The starting design is a 91-residue minibinder that lies against a largely helical face of the acid stress chaperone HdeA from Rhodospirillales. Nothing here has been measured: the structures and the outcomes are all computed predictions.

Target sequence: MSKSIVTRLAAAALVTGSVLGTAGLAAAQDMNAMYSQYHQAIRAAEVCRDMKLDPATWSKVSTYIDQKINYEIPAGQRLTLIEAAKTDTRVLVEKKGCDSEDVGALLGLYDSELASL

Starting binder: MSSEELRAELRRILRLIKSFFRKLKAAEDDPEMRFYIKYQQKGLIQEARKAAEENPDTEDAQKMLDDLLEEAKEFAKEQGFEKVFEELESN

Predicted complex (target, then binder):
């Protein structure tokens, strides 16, 4: 079957995202990025504003964020993303400072979507 | 999904639950991280329940779930988290 090479194009899509998965892979990466960004926003607020959130607030923000991603990220991956977001935000703040444009965008996200929960 | 697929999925979830108890032990001085770890462990338990519920015709689906929960409970007890697991399971 000489078409196995052409099926490799489709199977390459299957391997990297499959025929279905090109759109699905992009959507999954958007969800992961969104999840990470929310947790980066929380961490930026904690670090840059010396905020101490309480368990009730942690619960509210976690529920809000999971609803935004329609619970489509598995719990194991979510924890990995939270761990990375804490580290990445710490590094970002140390490198660029709380007054930087990048950190300001995270604080803006916190203010617009999370602060009133 | 088939019995083999369901069993594999539940074993994957169990390994993650155990891994998260180890992370919980390592995070004893970080209350926020401990909250997120427990929150996600609750999600893992819910994923296991959903997998079994969505496959009611799979032979032994409920038994596979019961075995998972019992093994997770015994591991939690060994790690000093029996009460934590009881809270996660009931909520």
């Amino acid at each position: 079957m000489s078409k196995s090479i052409v099926t490799r194009l489709a199977a390459a899509a299957l391997v990297t995202g499959s025929v279905l998965g090109t759109a699905g892979l992009a959507a999954a990466q958007d969800m992961n990025a969104m999840y990470s960004q929310y947790h980066q926003a929380i961490r930026a607020a904690e670090v840059c504003r010396d905020m101490k959130l309480d368990p009730a607030t942690w619960s509210k923000v976690s529920t809000y964020i999971d609803q935004k991603i329609n619970y489509e990220i598995p719990a194991g991956q979510r924890l990995t993303l939270i761990e990375a977001a804490k580290t990445d935000t710490r590094v970002l703040v140390e490198k660029k400072g709380c007054d930087s444009e990048d950190v300001g965008a995270l604080l803006g996200l916190y203010d617009s979507e999370l602060a009133s929960l | 999904m088939s019995s083999e697929e369901l069993r594999a999925e539940l074993r994957r979830i169990l390994r993650l639950i155990k891994s998260f108890f180890r992370k919980l032990k390592a995070a004893e001085d970080d209350p926020e991280m401990r909250f997120y770890i427990k929150y996600q462990q609750k999600g893992l338990i819910q994923e296991a329940r959903k997998a079994a519920e969505e496959n009611p015709d799979t032979e032994d689906a409920q038994k596979m779930l019961d075995d998972l929960l019992e093994e997770a409970k015994e591991f939690a007890k060994e790690q000093g988290f029996e009460k934590v697991f009881e809270e996660l399971e009931s909520n």

The binder's second helix supplies most of the interface. Its Glu32 and Phe35 rest on target Trp58, its Tyr36 meets target His39 and Ile82, and its Tyr39 hydrogen-bonds to target Asp66. Binder Met33, Ile37 and Gln40 gather around target Leu79, joined by Phe20 from the first helix, while binder Leu44 and Glu47 reach target Ala75. Salt bridges link binder Lys23 to target Glu83 and binder Asp30 to target Lys86. Each mutant is built on the running best, initially this design, and compared with it.

The first mutant carries p.Glu32Ser, and predicted binding is greatly reduced. The glutamate lies against target Trp58 but also near target Glu46, a like charge. Serine removes that possible repulsion, yet the binder can no longer be placed reliably, so there are no new contacts to interpret.

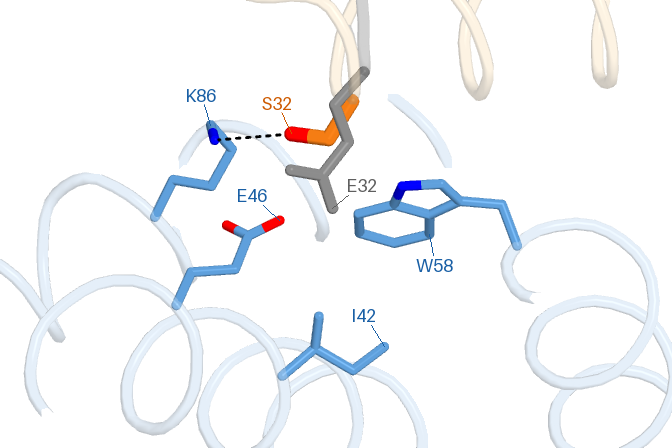
The p.Glu32Ser swap, with the old side chain in gray, the new one in orange, and target Ile42, Glu46, Trp58 and Lys86 in blue. Each close-up shows one of several predicted models, with close polar atoms joined by dashes; the discussion ignores those that don't recur across predictions.

Pairing p.Gln40Leu with p.Leu44Ser improves predicted binding. Leucine at 40 gives up a hydrogen bond to target Tyr35 but stays against target Ala75, Arg78 and Leu79. Serine at 44 only grazes target Ala75, which binder Phe20 now reaches. Leucine plausibly suits this mostly nonpolar patch, though neither swap is tested alone. Both enter the running best.

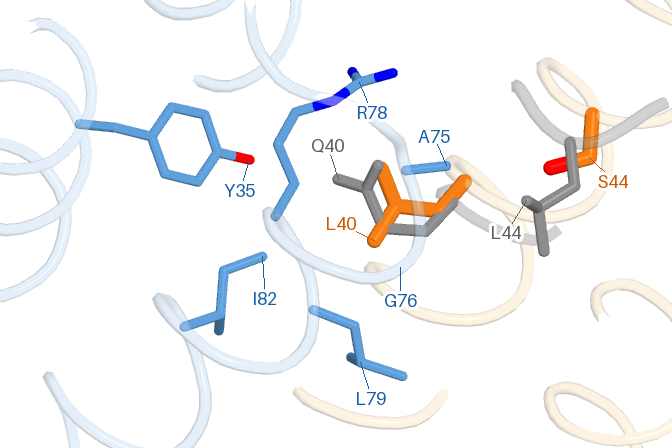
The p.Gln40Leu and p.Leu44Ser swaps beside target Tyr35, Ala75, Arg78 and Leu79.

With p.Glu32Tyr, predicted affinity falls. Tyrosine keeps the contact with target Trp58, hydrogen-bonds to target His39 and spreads over target Ile42, Arg43, Glu46 and Ile82. This richer interface does not explain the loss, and glutamate stays.

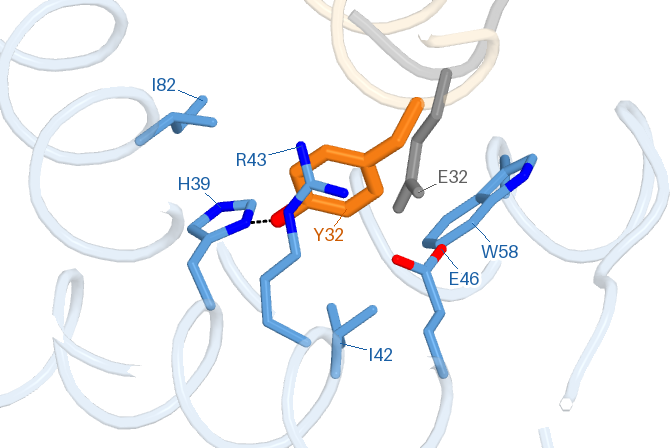
The p.Glu32Tyr swap among target His39, Ile42, Arg43, Glu46, Trp58 and Ile82.

A mutant combining p.Glu32Asn and p.Tyr36Trp comes out behind in the prediction. Asparagine replaces the like-charge encounter with a hydrogen bond to target Glu46. Tryptophan retains target His39 and Ile82 while adding target Trp58, Val61 and Ser62, but binder Phe35 leaves target Ser59. The larger ring may shift the helix, although either swap could be responsible. Neither is kept.

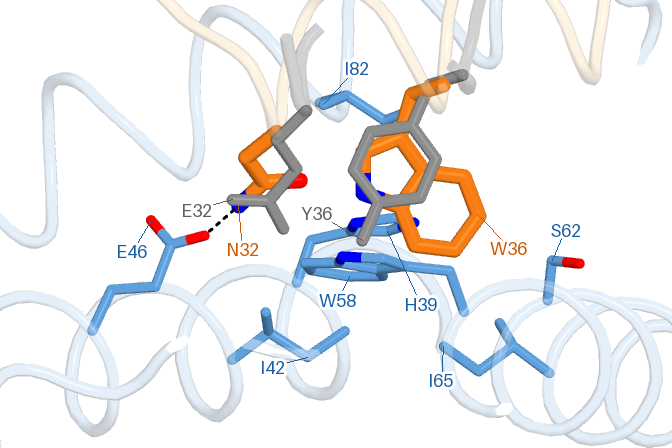
The p.Glu32Asn and p.Tyr36Trp swaps with target His39, Glu46, Trp58, Ser62 and Ile82.

The swap p.Tyr36Val is computed to be strongly unfavorable. Valine touches target Trp58 and Ile82 but loses target His39. A short, beta-branched side chain probably fills this space poorly, and it is also less suited to a helix. Tyrosine remains.

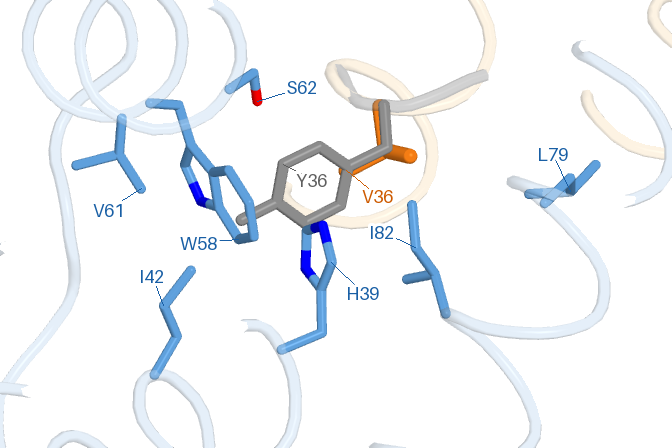
The p.Tyr36Val swap near target His39, Trp58 and Ile82.

Predicted binding is weaker with p.Glu32His. Histidine stays on target Trp58 and hydrogen-bonds to target Arg43 and Glu46, while binder Phe35 again loses target Ser59. The swap is dropped. Relieving an apparent charge conflict has not helped with any replacement so far, and the contacts offer no common reason.

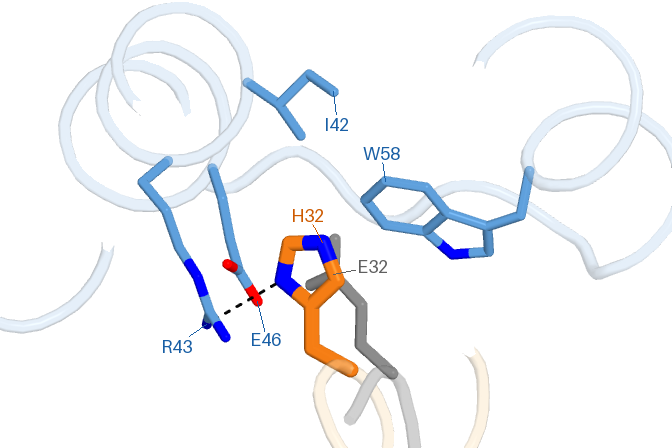
The p.Glu32His swap facing target Ile42, Arg43, Glu46 and Trp58.

Next comes p.Gly43Ala, and predicted affinity rises. Glycine has no lasting contact with the target, and alanine only brushes target Ala75 and Arg78. Nearby, binder Leu16 settles on target Gly76, and binder Glu47 shows its original hydrogen bond to the backbone of target Ala75. Alanine favors a helix much more than glycine does, so it may work by steadying this segment. The mutant becomes the running best.

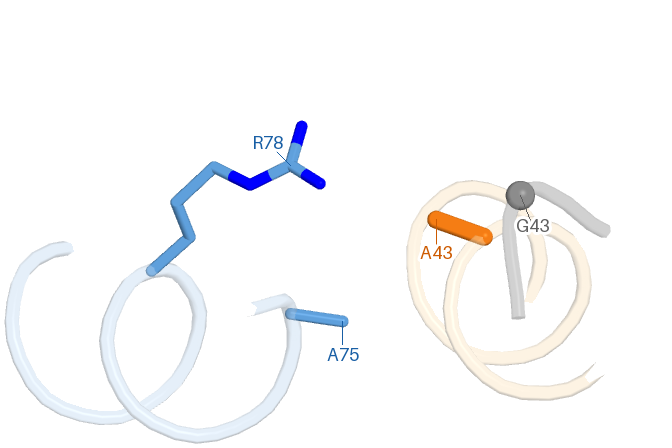
The p.Gly43Ala swap next to target Ala75 and Arg78.

The p.Asp30Arg mutant comes out far behind in the prediction. The aspartate, in a binder loop, forms a salt bridge with target Lys86. Arginine would put a positive charge opposite that lysine, a likely reason why no dependable binding arrangement emerges. Aspartate is retained.

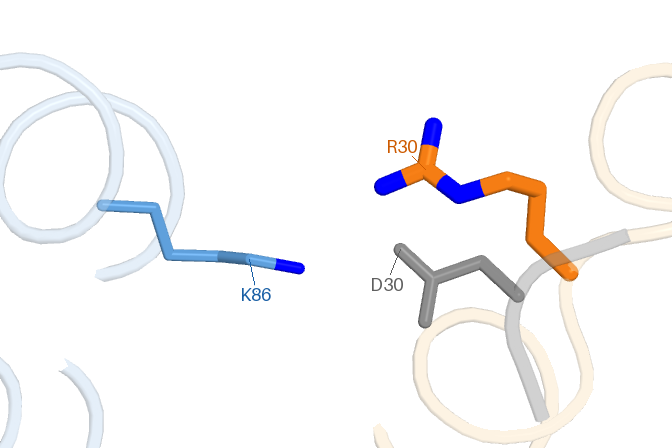
The p.Asp30Arg swap and target Lys86.

Together, p.Phe35Tyr and p.Ala43Glu make predicted binding much weaker. Glutamate gains a salt bridge to target Arg78, while the new tyrosine holds target Trp58 but loses target Ser59. Binder Pro31, Tyr36 and Tyr39 also part from target Trp58, His39 and Ser62, respectively. The bridge seems not to compensate for disturbed packing along the helix. The effects cannot be separated, and both swaps are discarded.

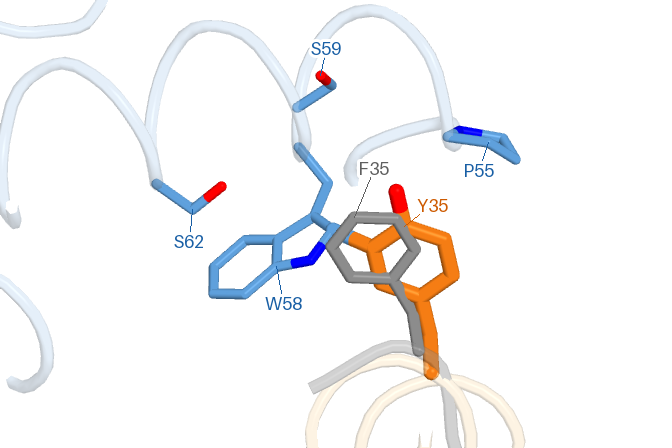
The p.Phe35Tyr swap with target Pro55, Trp58, Ser59 and Ser62.

With p.Glu47Ile, predicted affinity falls sharply. The isoleucine side chain cannot take over the hydrogen bond to the backbone of target Ala75, and it finds no stable partner. Binder Leu16 and Pro31 lose their contacts too, suggesting that the glutamate, which stays, helps seat the whole binder.

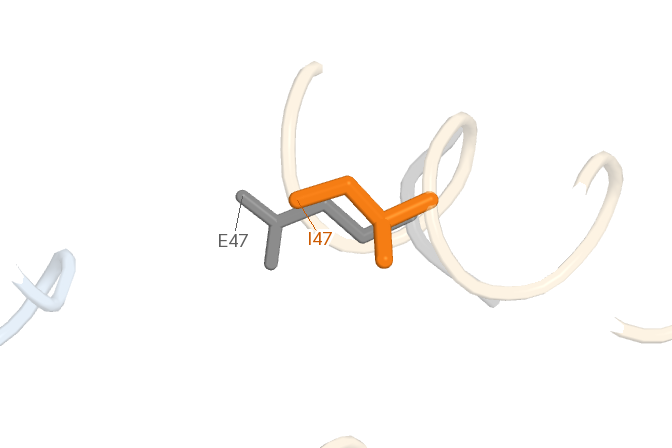
The p.Glu47Ile swap, with the old binder laid onto the new pose and no target residue near enough to draw.

Predicted binding is greatly reduced by p.Met33Asn. Methionine lies against target Ile82, whereas the shorter, polar asparagine merely skims target Lys86. That lysine loses its salt bridge to binder Asp30 and hydrogen-bonds to binder Tyr36, which leaves target His39. Methionine is kept, and its nonpolar contact probably helps hold these neighbors in position.

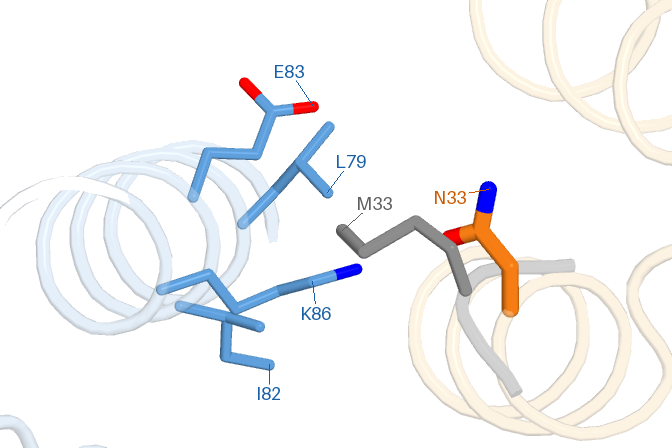
The p.Met33Asn swap beside target Leu79, Ile82, Glu83 and Lys86.

The combination of p.Pro31Phe and p.Ala43Gln is computed to be highly unfavorable. Phenylalanine fails to inherit proline's contact with target Trp58. Glutamine hydrogen-bonds to target Asp66 and Arg78, but binder Leu16 loses target Gly76 and binder Glu47 loses its bond to target Ala75. Neither swap is carried forward. Since both longer residues at 43 come with a second swap, their own cost is uncertain.

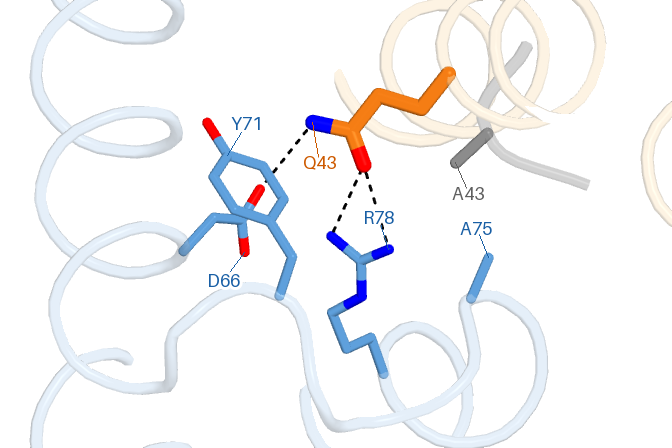
The p.Ala43Gln swap among target Asp66, Tyr71, Ala75 and Arg78.

When p.Leu16Glu accompanies p.Phe35Ile, the mutant lands far behind in the prediction. Glutamate keeps the contact with target Gly76 and adds a hydrogen bond to its backbone. Isoleucine, however, hardly reaches target Trp58, and binder Pro31, Met33 and Tyr36 all lose packing. Removal of the flat aromatic ring is a plausible cause, though it is not isolated. The running best stands.

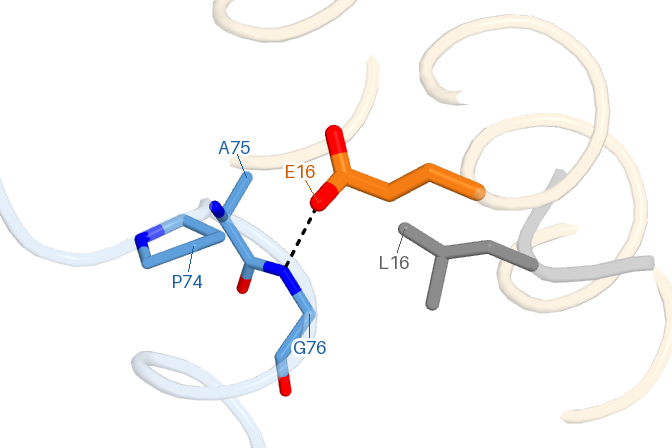
The p.Leu16Glu swap near target Pro74, Ala75 and Gly76.

The swap p.Glu32Tyr returns, now in a binder carrying Ala43, and predicted binding is much weaker. Tyrosine again hydrogen-bonds to target His39 and covers more of the target than glutamate does. This time binder Pro31 leaves target Trp58 and binder Glu47 loses its bond to target Ala75, which may explain the larger setback. The swap is again set aside.

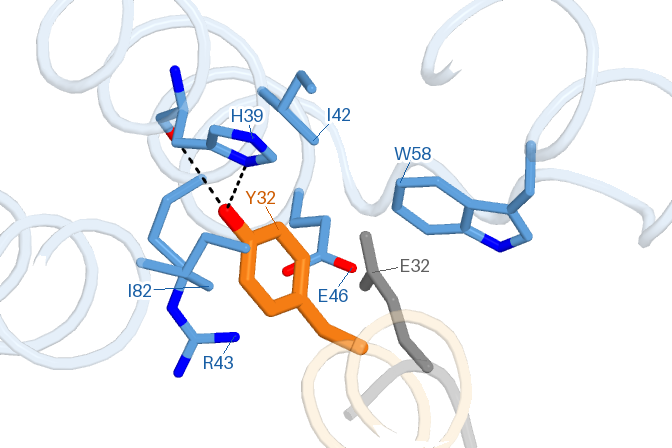
The p.Glu32Tyr swap with target His39, Ile42, Glu46, Trp58 and Ile82.

In the binder's first helix, p.Phe20Met comes out ahead in the prediction. Phenylalanine touches target Ala75, Gly76 and Leu79, while methionine keeps only Leu79. The contacts alone do not explain the gain, although a flexible chain may fit between the helices more easily than a rigid ring. Methionine joins the running best.

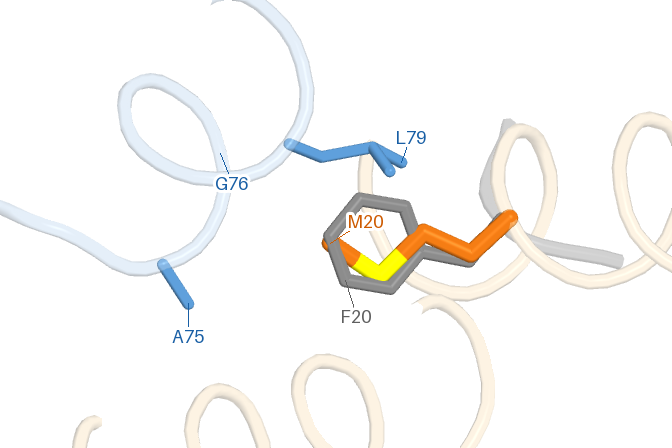
The p.Phe20Met swap beside target Ala75, Gly76 and Leu79.

At the same position, p.Met20Ile reduces predicted binding. Isoleucine is also nonpolar, but it makes only glancing contact with target Leu79. Its shorter, branched shape probably lacks the reach of methionine, which is retained.

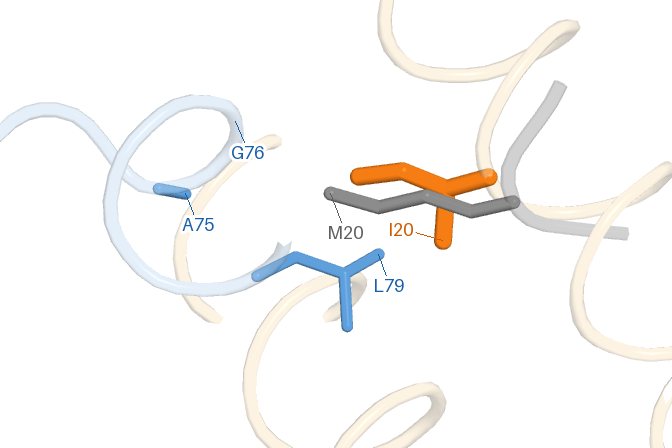
The p.Met20Ile swap beside target Ala75, Gly76 and Leu79.

Predicted affinity falls steeply with p.Ile37Glu. The isoleucine belongs to the nonpolar cluster around target Leu79, and with glutamate the binder has no trustworthy placement. The cost of burying a charge against leucine is a likely explanation. Isoleucine stays.

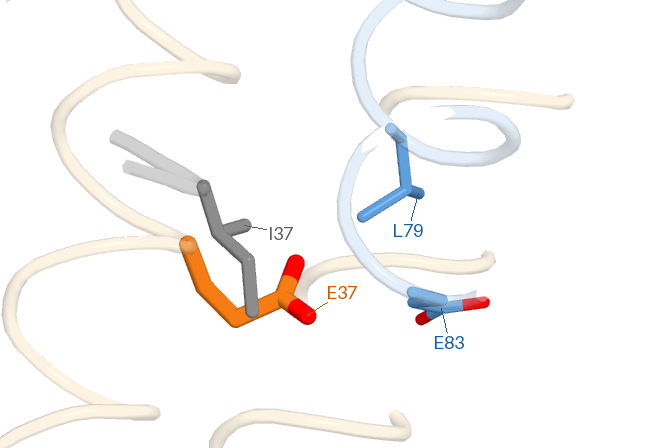
The p.Ile37Glu swap with target Leu79 and Glu83.

Repeated in the binder carrying Met20, p.Glu47Ile is computed to be very unfavorable. Here the glutamate forms a salt bridge with target Arg78 as well as its hydrogen bond to the backbone of target Ala75. Isoleucine can supply neither, and the binder's position becomes uncertain. The swap is not kept.

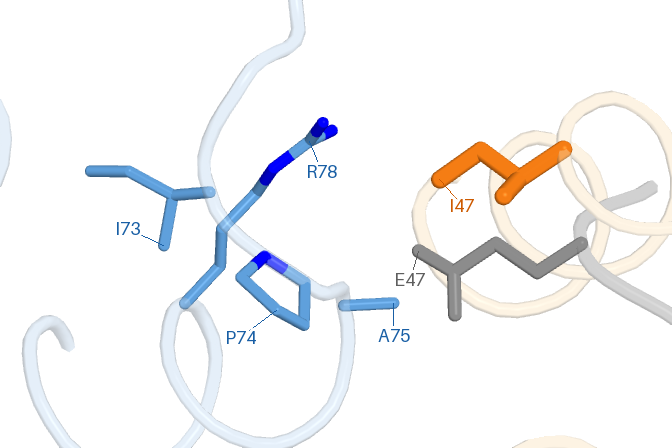
The p.Glu47Ile swap near target Ile73, Pro74, Ala75 and Arg78.

The best design overall carries p.Phe20Met, p.Gln40Leu, p.Gly43Ala and p.Leu44Ser. Its predicted binding is much stronger than that of the starting design, and its interface is modelled with confidence.

Final binder: MSSEELRAELRRILRLIKSMFRKLKAAEDDPEMRFYIKYLQKASIQEARKAAEENPDTEDAQKMLDDLLEEAKEFAKEQGFEKVFEELESN

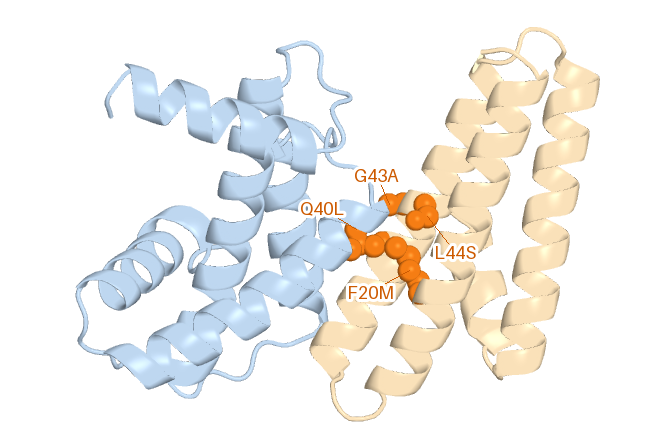
The whole final complex, with the target in pale blue, the binder in pale orange and the side chains that differ from the start as orange spheres.

Against this face of HdeA, the predictions favor a nonpolar center, with binder Met20, Ile37 and Leu40 around target Leu79 and binder Met33 on target Ile82. Shape matters there, since methionine at 20 beats both phenylalanine and isoleucine. They also favor binder Tyr36 against target His39 and Ile82, and a small, helix-forming alanine at binder position 43. Binder Pro31 and Phe35 appear to suit target Trp58, although the evidence for them, as for binder Leu16, Leu40 and Ser44, comes only from paired swaps.

Around that center, the predictions favor acidic binder residues: Asp30 for target Lys86, Glu47 for target Ala75 and Arg78, and Glu32 despite its like-charged neighbor. They argue against polar side chains at binder positions 33 and 37, a small residue at 36, a reversed charge at 30, and any trade that wins new local contacts while loosening those along the rest of the helix.